Mutating a nanobody against a carrier domain-containing protein

The starting design was a nanobody whose CDR2 and CDR3 loops lay across a largely helical face of a carrier domain-containing protein from Acidobacteriota. Every structure and binding effect described here was predicted by computer rather than measured.

Target sequence: MSDSAASEPRQQRSETFSRLVGLMRASATEEHDWDAVEPGTTTESLGFDSLSILDLLYDVEHEFGVEIEAEEVVEAKTLGDVVRLLEERGAG

Starting nanobody: QVQLVESGGGLVQAGDSLRLSCAASGRTDSRYFMGWFRQALGKEREFVAVIYWRDGYAYYTDSVKGRFTISRDNAKNTVYLQMNSLKPEDTAVYYCARIEKRLGGRITDPGVPAYWGQGTQVTVSS

Here is the predicted structure of the unmutated complex.
């Protein structure tokens, strides 16, 4: 049972993804099923607007030790897009 | 160490314009937020505008959108607030901030950890 579940879509999630979700959960003002978020989940669907994304920018730079541009974060649509941006800047 | 010196406040009439300046000392990298907050008599300090230093991306509180513009001058390490079409409700002490928020905090929170300037009074008479 656990072997099949462990080899399914969850294996596509990176450590970077999990850390990003943790930051978003800590900053969220709305209730969400955070265990159900996936790379295709949009930041908008989690209640993050342009201000919330800028706020998150500071948190991700602190957490991941990377430098990214605010415009890049604002233009990202999905959590997967944000993860790709972070990994391109050297986030592990 | 960061020091912030505001200038440009004063007494004006409704409809006038005013430009605030905030000169920062202490060179750092360009990946930080600078902002303006204000506190009217008897009210809590509130967010006005913020700018991301490196690319100049700006965000404003709703009541000032279209009237106020935040900008910066890299060479002078100075942030500006151009205030047009001033209203009596804009009357406040305006504070410049370099924001050093903690994880999970908000850049618009008036209690955000920041280096703060001394404040400059803006008074708008009707």
């Amino acid at each position: 049972m656990s072997d099949s579940a462990a080899s399914e879509p969850r294996q596509q999630r990176s450590e970077t993804f999990s850390r990003l979700v943790g930051l978003m959960r800590a900053s969220a003002t709305e209730e969400h099923d955070w265990d159900a978020v996936e790379p295709g989940t949009t930041t908008e669907s989690l209640g993050f607007d342009s201000l919330s994304i800028l706020d998150l920018l500071y948190d991700v730079e602190h957490e991941f030790g990377v430098e990214i541009e605010a415009e890049e974060v604002v233009e990202a649509k999905t959590l997967g897009d944000v993860v790709r941006l972070l990994e391109e800047r050297g986030a592990g | 160490q960061v020091q912030l010196v505001e200038s440009g406040g004063g007494l004006v009439q409704a409809g006038d314009s005013l430009r605030l300046s905030c000169a920062a000392s202490g060179r750092t990298d360009s990946r930080y937020f600078m902002g303006w907050f204000r506190q009217a008599l008897g009210k809590e300090r509130e967010f006005v505008a913020v700018i991301y230093w490196r690319d100049g991306y700006a965000y404003y509180t709703d009541s000032v959108k279209g009237r106020f513009t935040i900008s910066r001058d890299n060479a002078k390490n100075t942030v500006y607030l151009q205030m047009n079409s001033l209203k009596p409700e804009d009357t406040a002490v305006y504070y410049c901030a370099r924001i050093e928020k903690r994880l999970g905090g908000r850049i618009t929170d008036p209690g955000v950890p920041a280096y703060w300037g001394q404040g400059t009074q803006v008074t708008v008479s009707s």

Numbering runs sequentially along each chain, not by an antibody scheme. The nanobody's Phe33, Tyr57, Tyr59, Ile107 and Thr108 covered a hydrophobic patch that included target Leu51, Leu54 and Tyr58. Acidic residues lay alongside: binder Tyr52 hydrogen-bonded to target Glu61, while binder Arg54 and Lys101 formed salt bridges with target Glu69 and Asp59, respectively. Each step mutated the current lead, meaning the best nanobody up to that point.

The first step, D55N, was predicted to bind more tightly. Binder Asp55 had hydrogen-bonded to the backbone of target Ala70, but it also held a negative charge near target Glu69. Asn55 only grazed that glutamate. Since the amide is similar in size but neutral, relief of repulsion was the likely benefit. This design became the current lead.

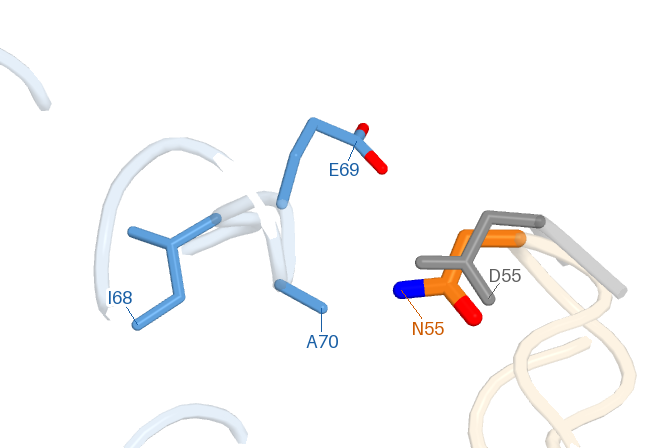
D55N near target Ile68, Glu69 and Ala70, with the old side chain gray, the new one orange and target residues blue. Here and below, any dashes link polar atoms that lie close in one sampled model; the discussion ignores those that don't recur across predictions.

Next, F33L with Y57H underperformed badly in silico and was dropped. Binder Phe33 had rested against target Leu54 and Tyr58, and binder Tyr57 against target Leu54 and Ala70. The variant could not be placed reliably on the target. Poorer hydrophobic coverage was a plausible cause, though neither mutation could be blamed alone.

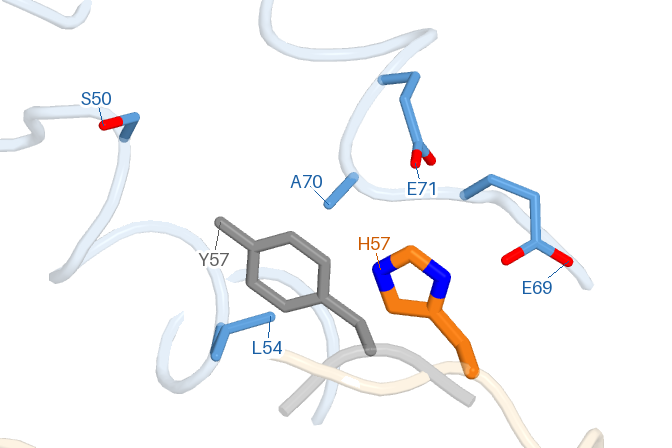
Y57H with target Ser50, Leu54, Glu69, Ala70 and Glu71.

Y57L with L103I was expected to help. The binder's new Leu57 kept the contact with target Leu54 and gave up Ala70. In CDR3, Ile103 still lay against target Leu23 and Asp59 but no longer Ala26, and neighbouring Gly104 gained a backbone hydrogen bond to target Asp59. The loops may have settled more comfortably, but the credit could not be divided. Both mutations entered the current lead.

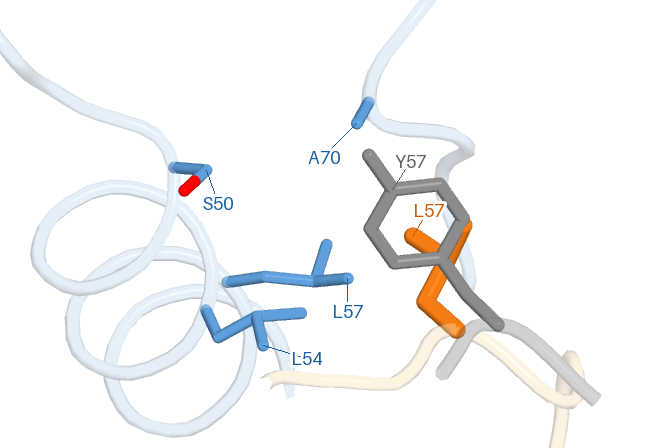
Y57L with target Ser50, Leu54, Leu57 and Ala70.

With Y59F and R102Y, the modelled interaction got much weaker. Binder Tyr59 had leaned on target Ser50 and Leu51, whereas binder Arg102 had only brushed target Asp59. The pair removed a hydroxyl at one position and a positive charge at the other. No trustworthy arrangement emerged to show which mattered, and neither was kept.

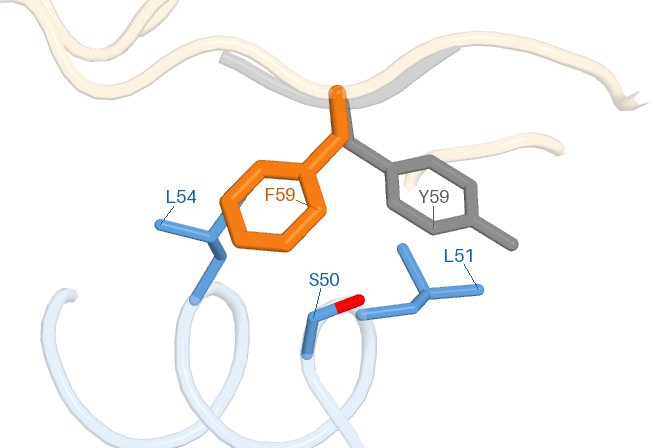
Y59F overlaid on the earlier pose, with target Ser50, Leu51 and Leu54.

The design carrying R31L and I107E was expected to be a weaker binder. Binder Arg31 had packed against and hydrogen-bonded with target Glu61 and His62, while binder Ile107 had covered target Leu51, Leu54 and Asp55. Neither replacement held a lasting contact, and binder Lys101 lost part of its grip. Leucine lacks arginine's polar tip, and glutamate probably suited neither the leucines nor the aspartate. The current lead stood.

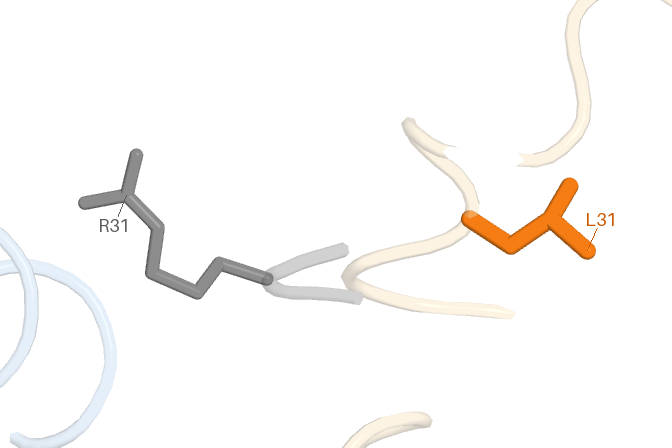
R31L, with no target residue near enough to be drawn.

K101R, on its own, was predicted to bind far more weakly. Binder Lys101 had lain along target Asp55 and Tyr58, hydrogen-bonding to the Asp55 backbone and pairing with Asp59. Arginine added a salt bridge to target Asp55 but lost the bond to its backbone, and binder Ile103 and Gly104 lost their contacts too. The broader guanidinium group may have displaced the loop, so keeping the charge was not enough. Lysine stayed.

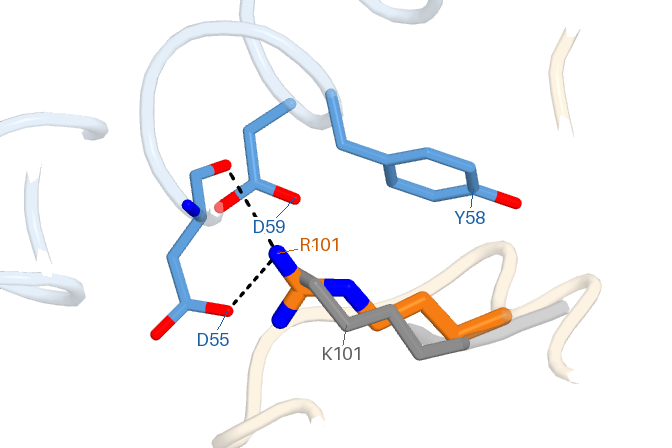
K101R with target Asp55, Tyr58 and Asp59.

Combining D29S with R106N was expected to hurt greatly, and the pair was set aside. Binder Asp29 had only a glancing contact with target His62 to lose. Binder Arg106, however, had formed a salt bridge with target Asp55 and hydrogen bonds to the backbone of target Ser27 and Ala28, whereas Asn106 merely skimmed Leu51 and Asp55. That was the more visible loss, but this step did not isolate it.

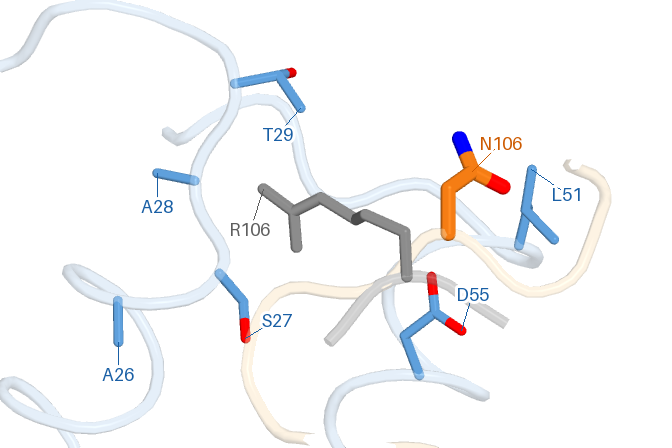
R106N with target Ser27, Ala28, Leu51 and Asp55.

R54K underperformed in silico. Binder Arg54 had formed salt bridges with both Glu61 and Glu69 of the target. Lysine kept the bridge to Glu61 and the hydrogen bond to the target Ile68 backbone, but no longer engaged Glu69 or packed against Glu61. It seemed to fit this site less well despite its equal charge, and was not adopted.

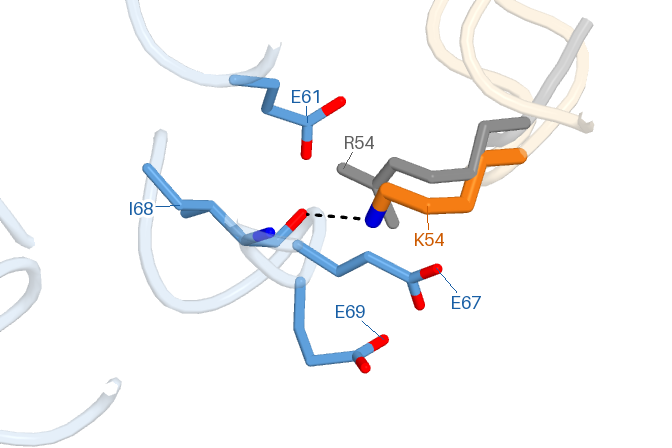
R54K with target Glu61, Glu67, Ile68 and Glu69.

When L57F was paired with K101R, the modelled interaction became far weaker. Binder Phe57 reached target Ala70 and Glu71 as well as Leu54, but binder Arg101 retained only its packing against target Tyr58, with no salt bridge. Since K101R had been very costly alone, it could have accounted for the result, leaving the worth of L57F unknown. Neither went forward.

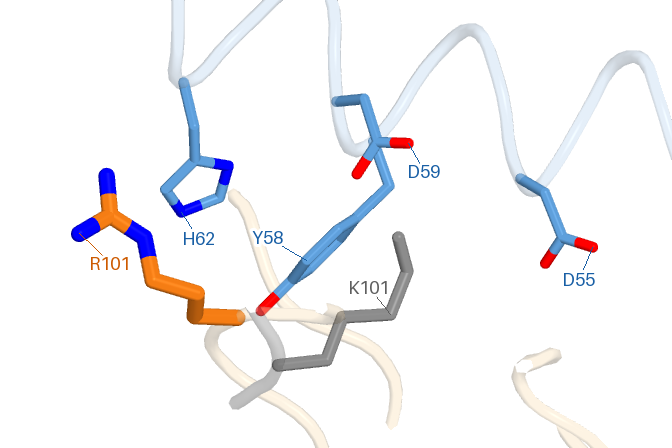
K101R with target Asp55, Tyr58, Asp59 and His62.

K101Y was expected to give a much weaker binder, and no dependable pose was found for it. Tyrosine cannot reproduce the lysine's salt bridge with target Asp59, and its rigid ring may have fitted poorly where a flexible chain had lain. The current lead was unchanged.

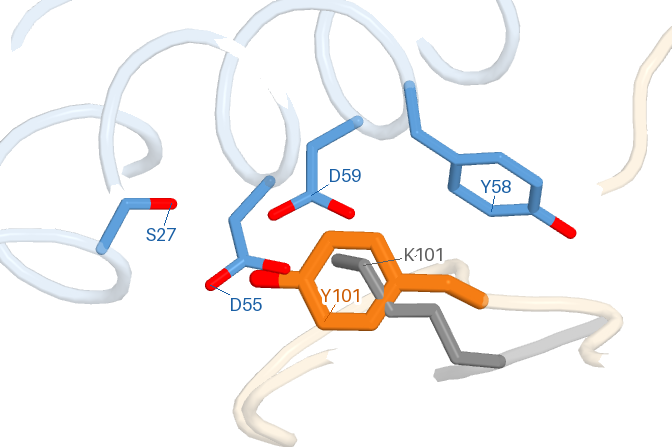
K101Y overlaid on the earlier pose, with target Ser27, Asp55, Tyr58 and Asp59.

K101M was predicted to bind far more weakly, again without a well-defined pose, and was discarded. Methionine is a useful comparison because it resembles lysine in shape but has no charge. Together with the arginine result, this suggested that binder position 101 needed both a slender chain and a positive tip.

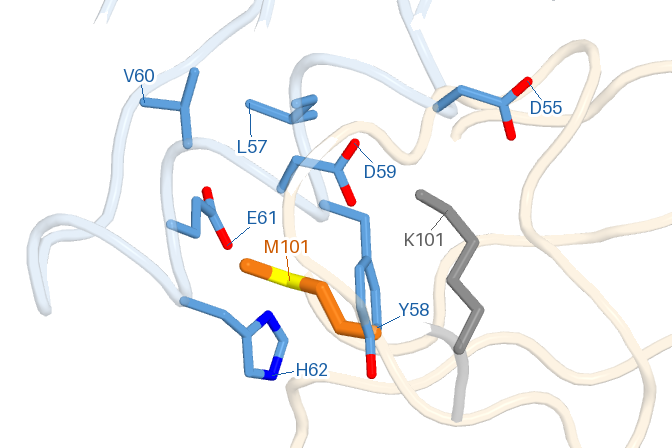
K101M overlaid on the earlier pose, with target residues including Asp55, Tyr58 and Asp59.

Y32F underperformed by a wide margin in silico. With or without its hydroxyl, the binder's ring scarcely met target Tyr58, so its direct contacts did not explain the result. Binder Lys101, Ile103 and Gly104 each lost a contact, hinting at an indirect effect on CDR3. Tyr32 was retained.

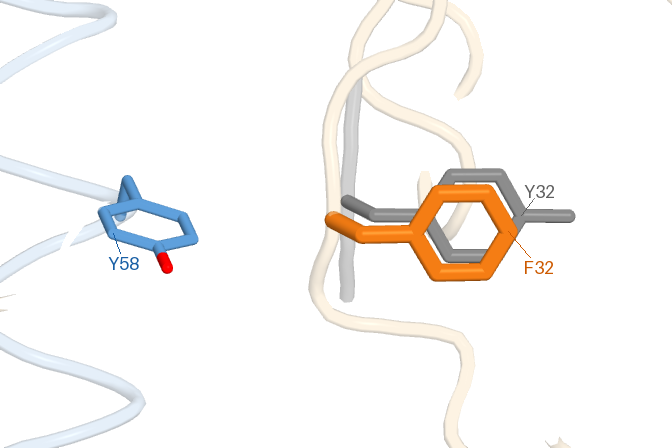
Y32F with target Tyr58.

R54Y with R106P left the modelled interaction about as strong as before. Binder Tyr54 replaced the arginine's salt bridges with packing along target Glu67, Ile68 and Glu69 and a hydrogen bond to Glu69. Binder Pro106 made no persistent contact, but Ser30, Arg31 and Asn55 of the binder gained contacts on that same target loop. Gains there may have offset losses in CDR3. The current lead was kept.

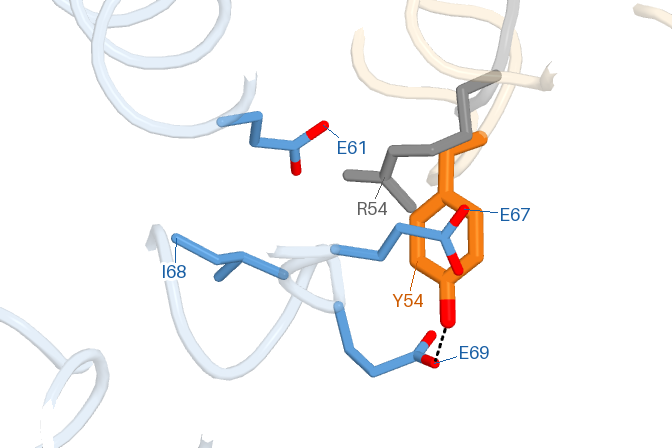
R54Y with target Glu61, Glu67, Ile68 and Glu69.

R31V and F33G together were expected to hurt severely. The variant had no reliable placement and was dropped. Valine could hardly match the reach of binder Arg31 toward target Glu61 and His62, and glycine removed the ring that had covered target Leu54 and Tyr58. Either loss, or both, may have loosened CDR1.

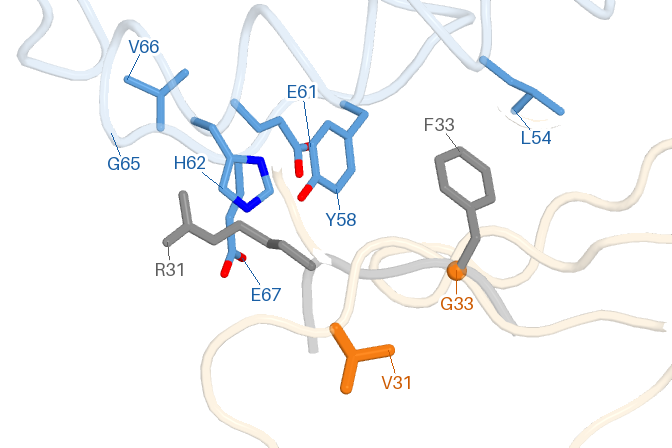
R31V and F33G overlaid on the earlier pose, with target residues including Leu54, Tyr58, Glu61 and His62.

With Y52L, the nanobody was predicted to bind much more weakly. Binder Tyr52 had nestled against target Leu57, Tyr58 and Glu61 while hydrogen-bonding to the glutamate. Leucine touched only target Leu57. Hydrophobic character alone apparently could not replace a broad ring with a polar tip, so tyrosine stayed.

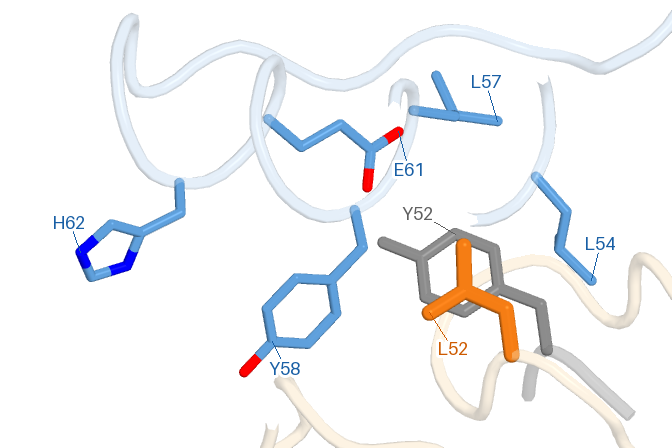
Y52L with target Leu54, Leu57, Tyr58, Glu61 and His62.

Y52W with I99V strongly underperformed in silico and was not kept. Binder position 99 remained at the fringe of target Tyr58. Binder Trp52 packed against Tyr58 but lost target Leu57 and Glu61, and binder Arg31 and Lys101 also lost contacts. The oversized ring was the likelier cause, although a structural role for Ile99 could not be excluded.

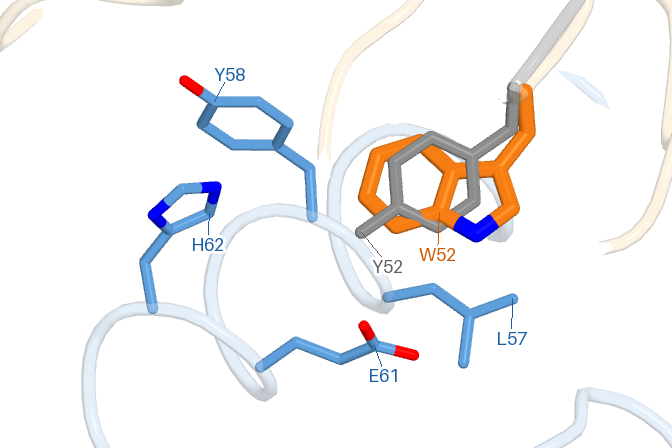
Y52W with target Leu57, Tyr58, Glu61 and His62.

R54Q with I103F was expected to give a stronger binder. Binder Gln54 gave up the salt bridges but hydrogen-bonded to target Glu61 and the Ile68 backbone, still packing against Glu61 and Glu67. Binder Ser30 and Arg31 gained contacts with target Glu67, and binder Asn55 with target Glu69. In CDR3, Phe103 held no stable contact and Gly104 lost its hydrogen bond. Closer seating on the target loop may have outweighed those losses, though neither mutation was tested alone. Both joined the current lead.

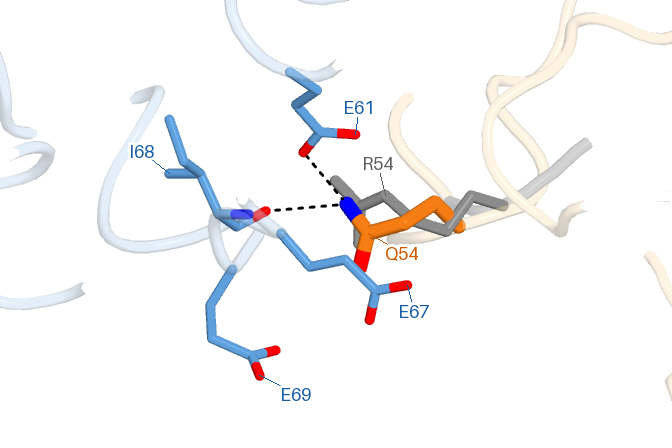
R54Q with target Glu61, Glu67, Ile68 and Glu69.

D29E was expected to make little difference. Aspartate and glutamate at this binder position both just brushed target His62, as might be expected at the edge of an interface. The current lead kept Asp29.

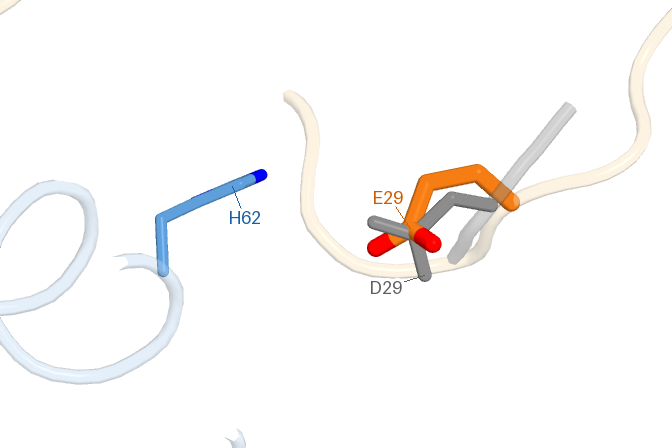
D29E with target His62.

The best design overall carried R54Q, D55N, Y57L and L103F, the last reached by way of isoleucine. It was predicted to bind far more tightly than the starting nanobody, with a confidently modelled interface.

Final nanobody: QVQLVESGGGLVQAGDSLRLSCAASGRTDSRYFMGWFRQALGKEREFVAVIYWQNGLAYYTDSVKGRFTISRDNAKNTVYLQMNSLKPEDTAVYYCARIEKRFGGRITDPGVPAYWGQGTQVTVSS

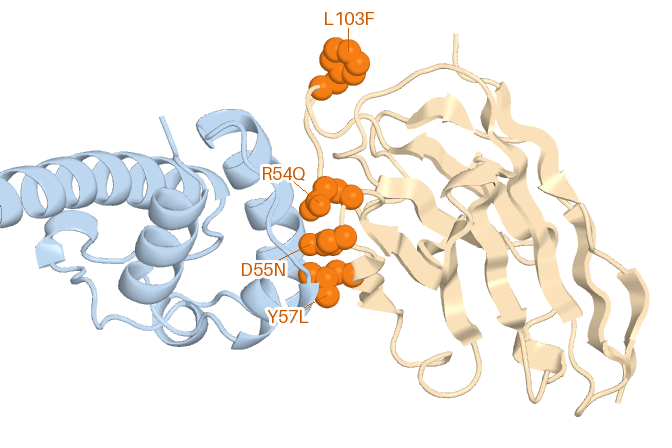
The final complex, with the target pale blue, the binder pale orange and side chains that differ from the start as orange spheres.

On this target, the predictions favored a binder that covered the hydrophobic patch and met the surrounding acids with well-fitted polar groups. Binder Phe33 and Leu57 covered target Leu54, while binder Tyr59, Ile107 and Thr108 gathered around target Leu51. The clearest preferences in the binder were lysine at 101, against target Asp55, Tyr58 and Asp59; tyrosine at 52, bonded to target Glu61; and tyrosine at 32, despite its slight contact. Along the target stretch from Glu61 to Ala70, the favored design used a long arginine at binder position 31 and neutral amides at 54 and 55, while position 103 needed no steady contact. The predictions argued against acidic side chains facing the target's acids, against stripping hydrophobic cover from its leucines, and against assuming that a similar side chain or an extra salt bridge would preserve the fit.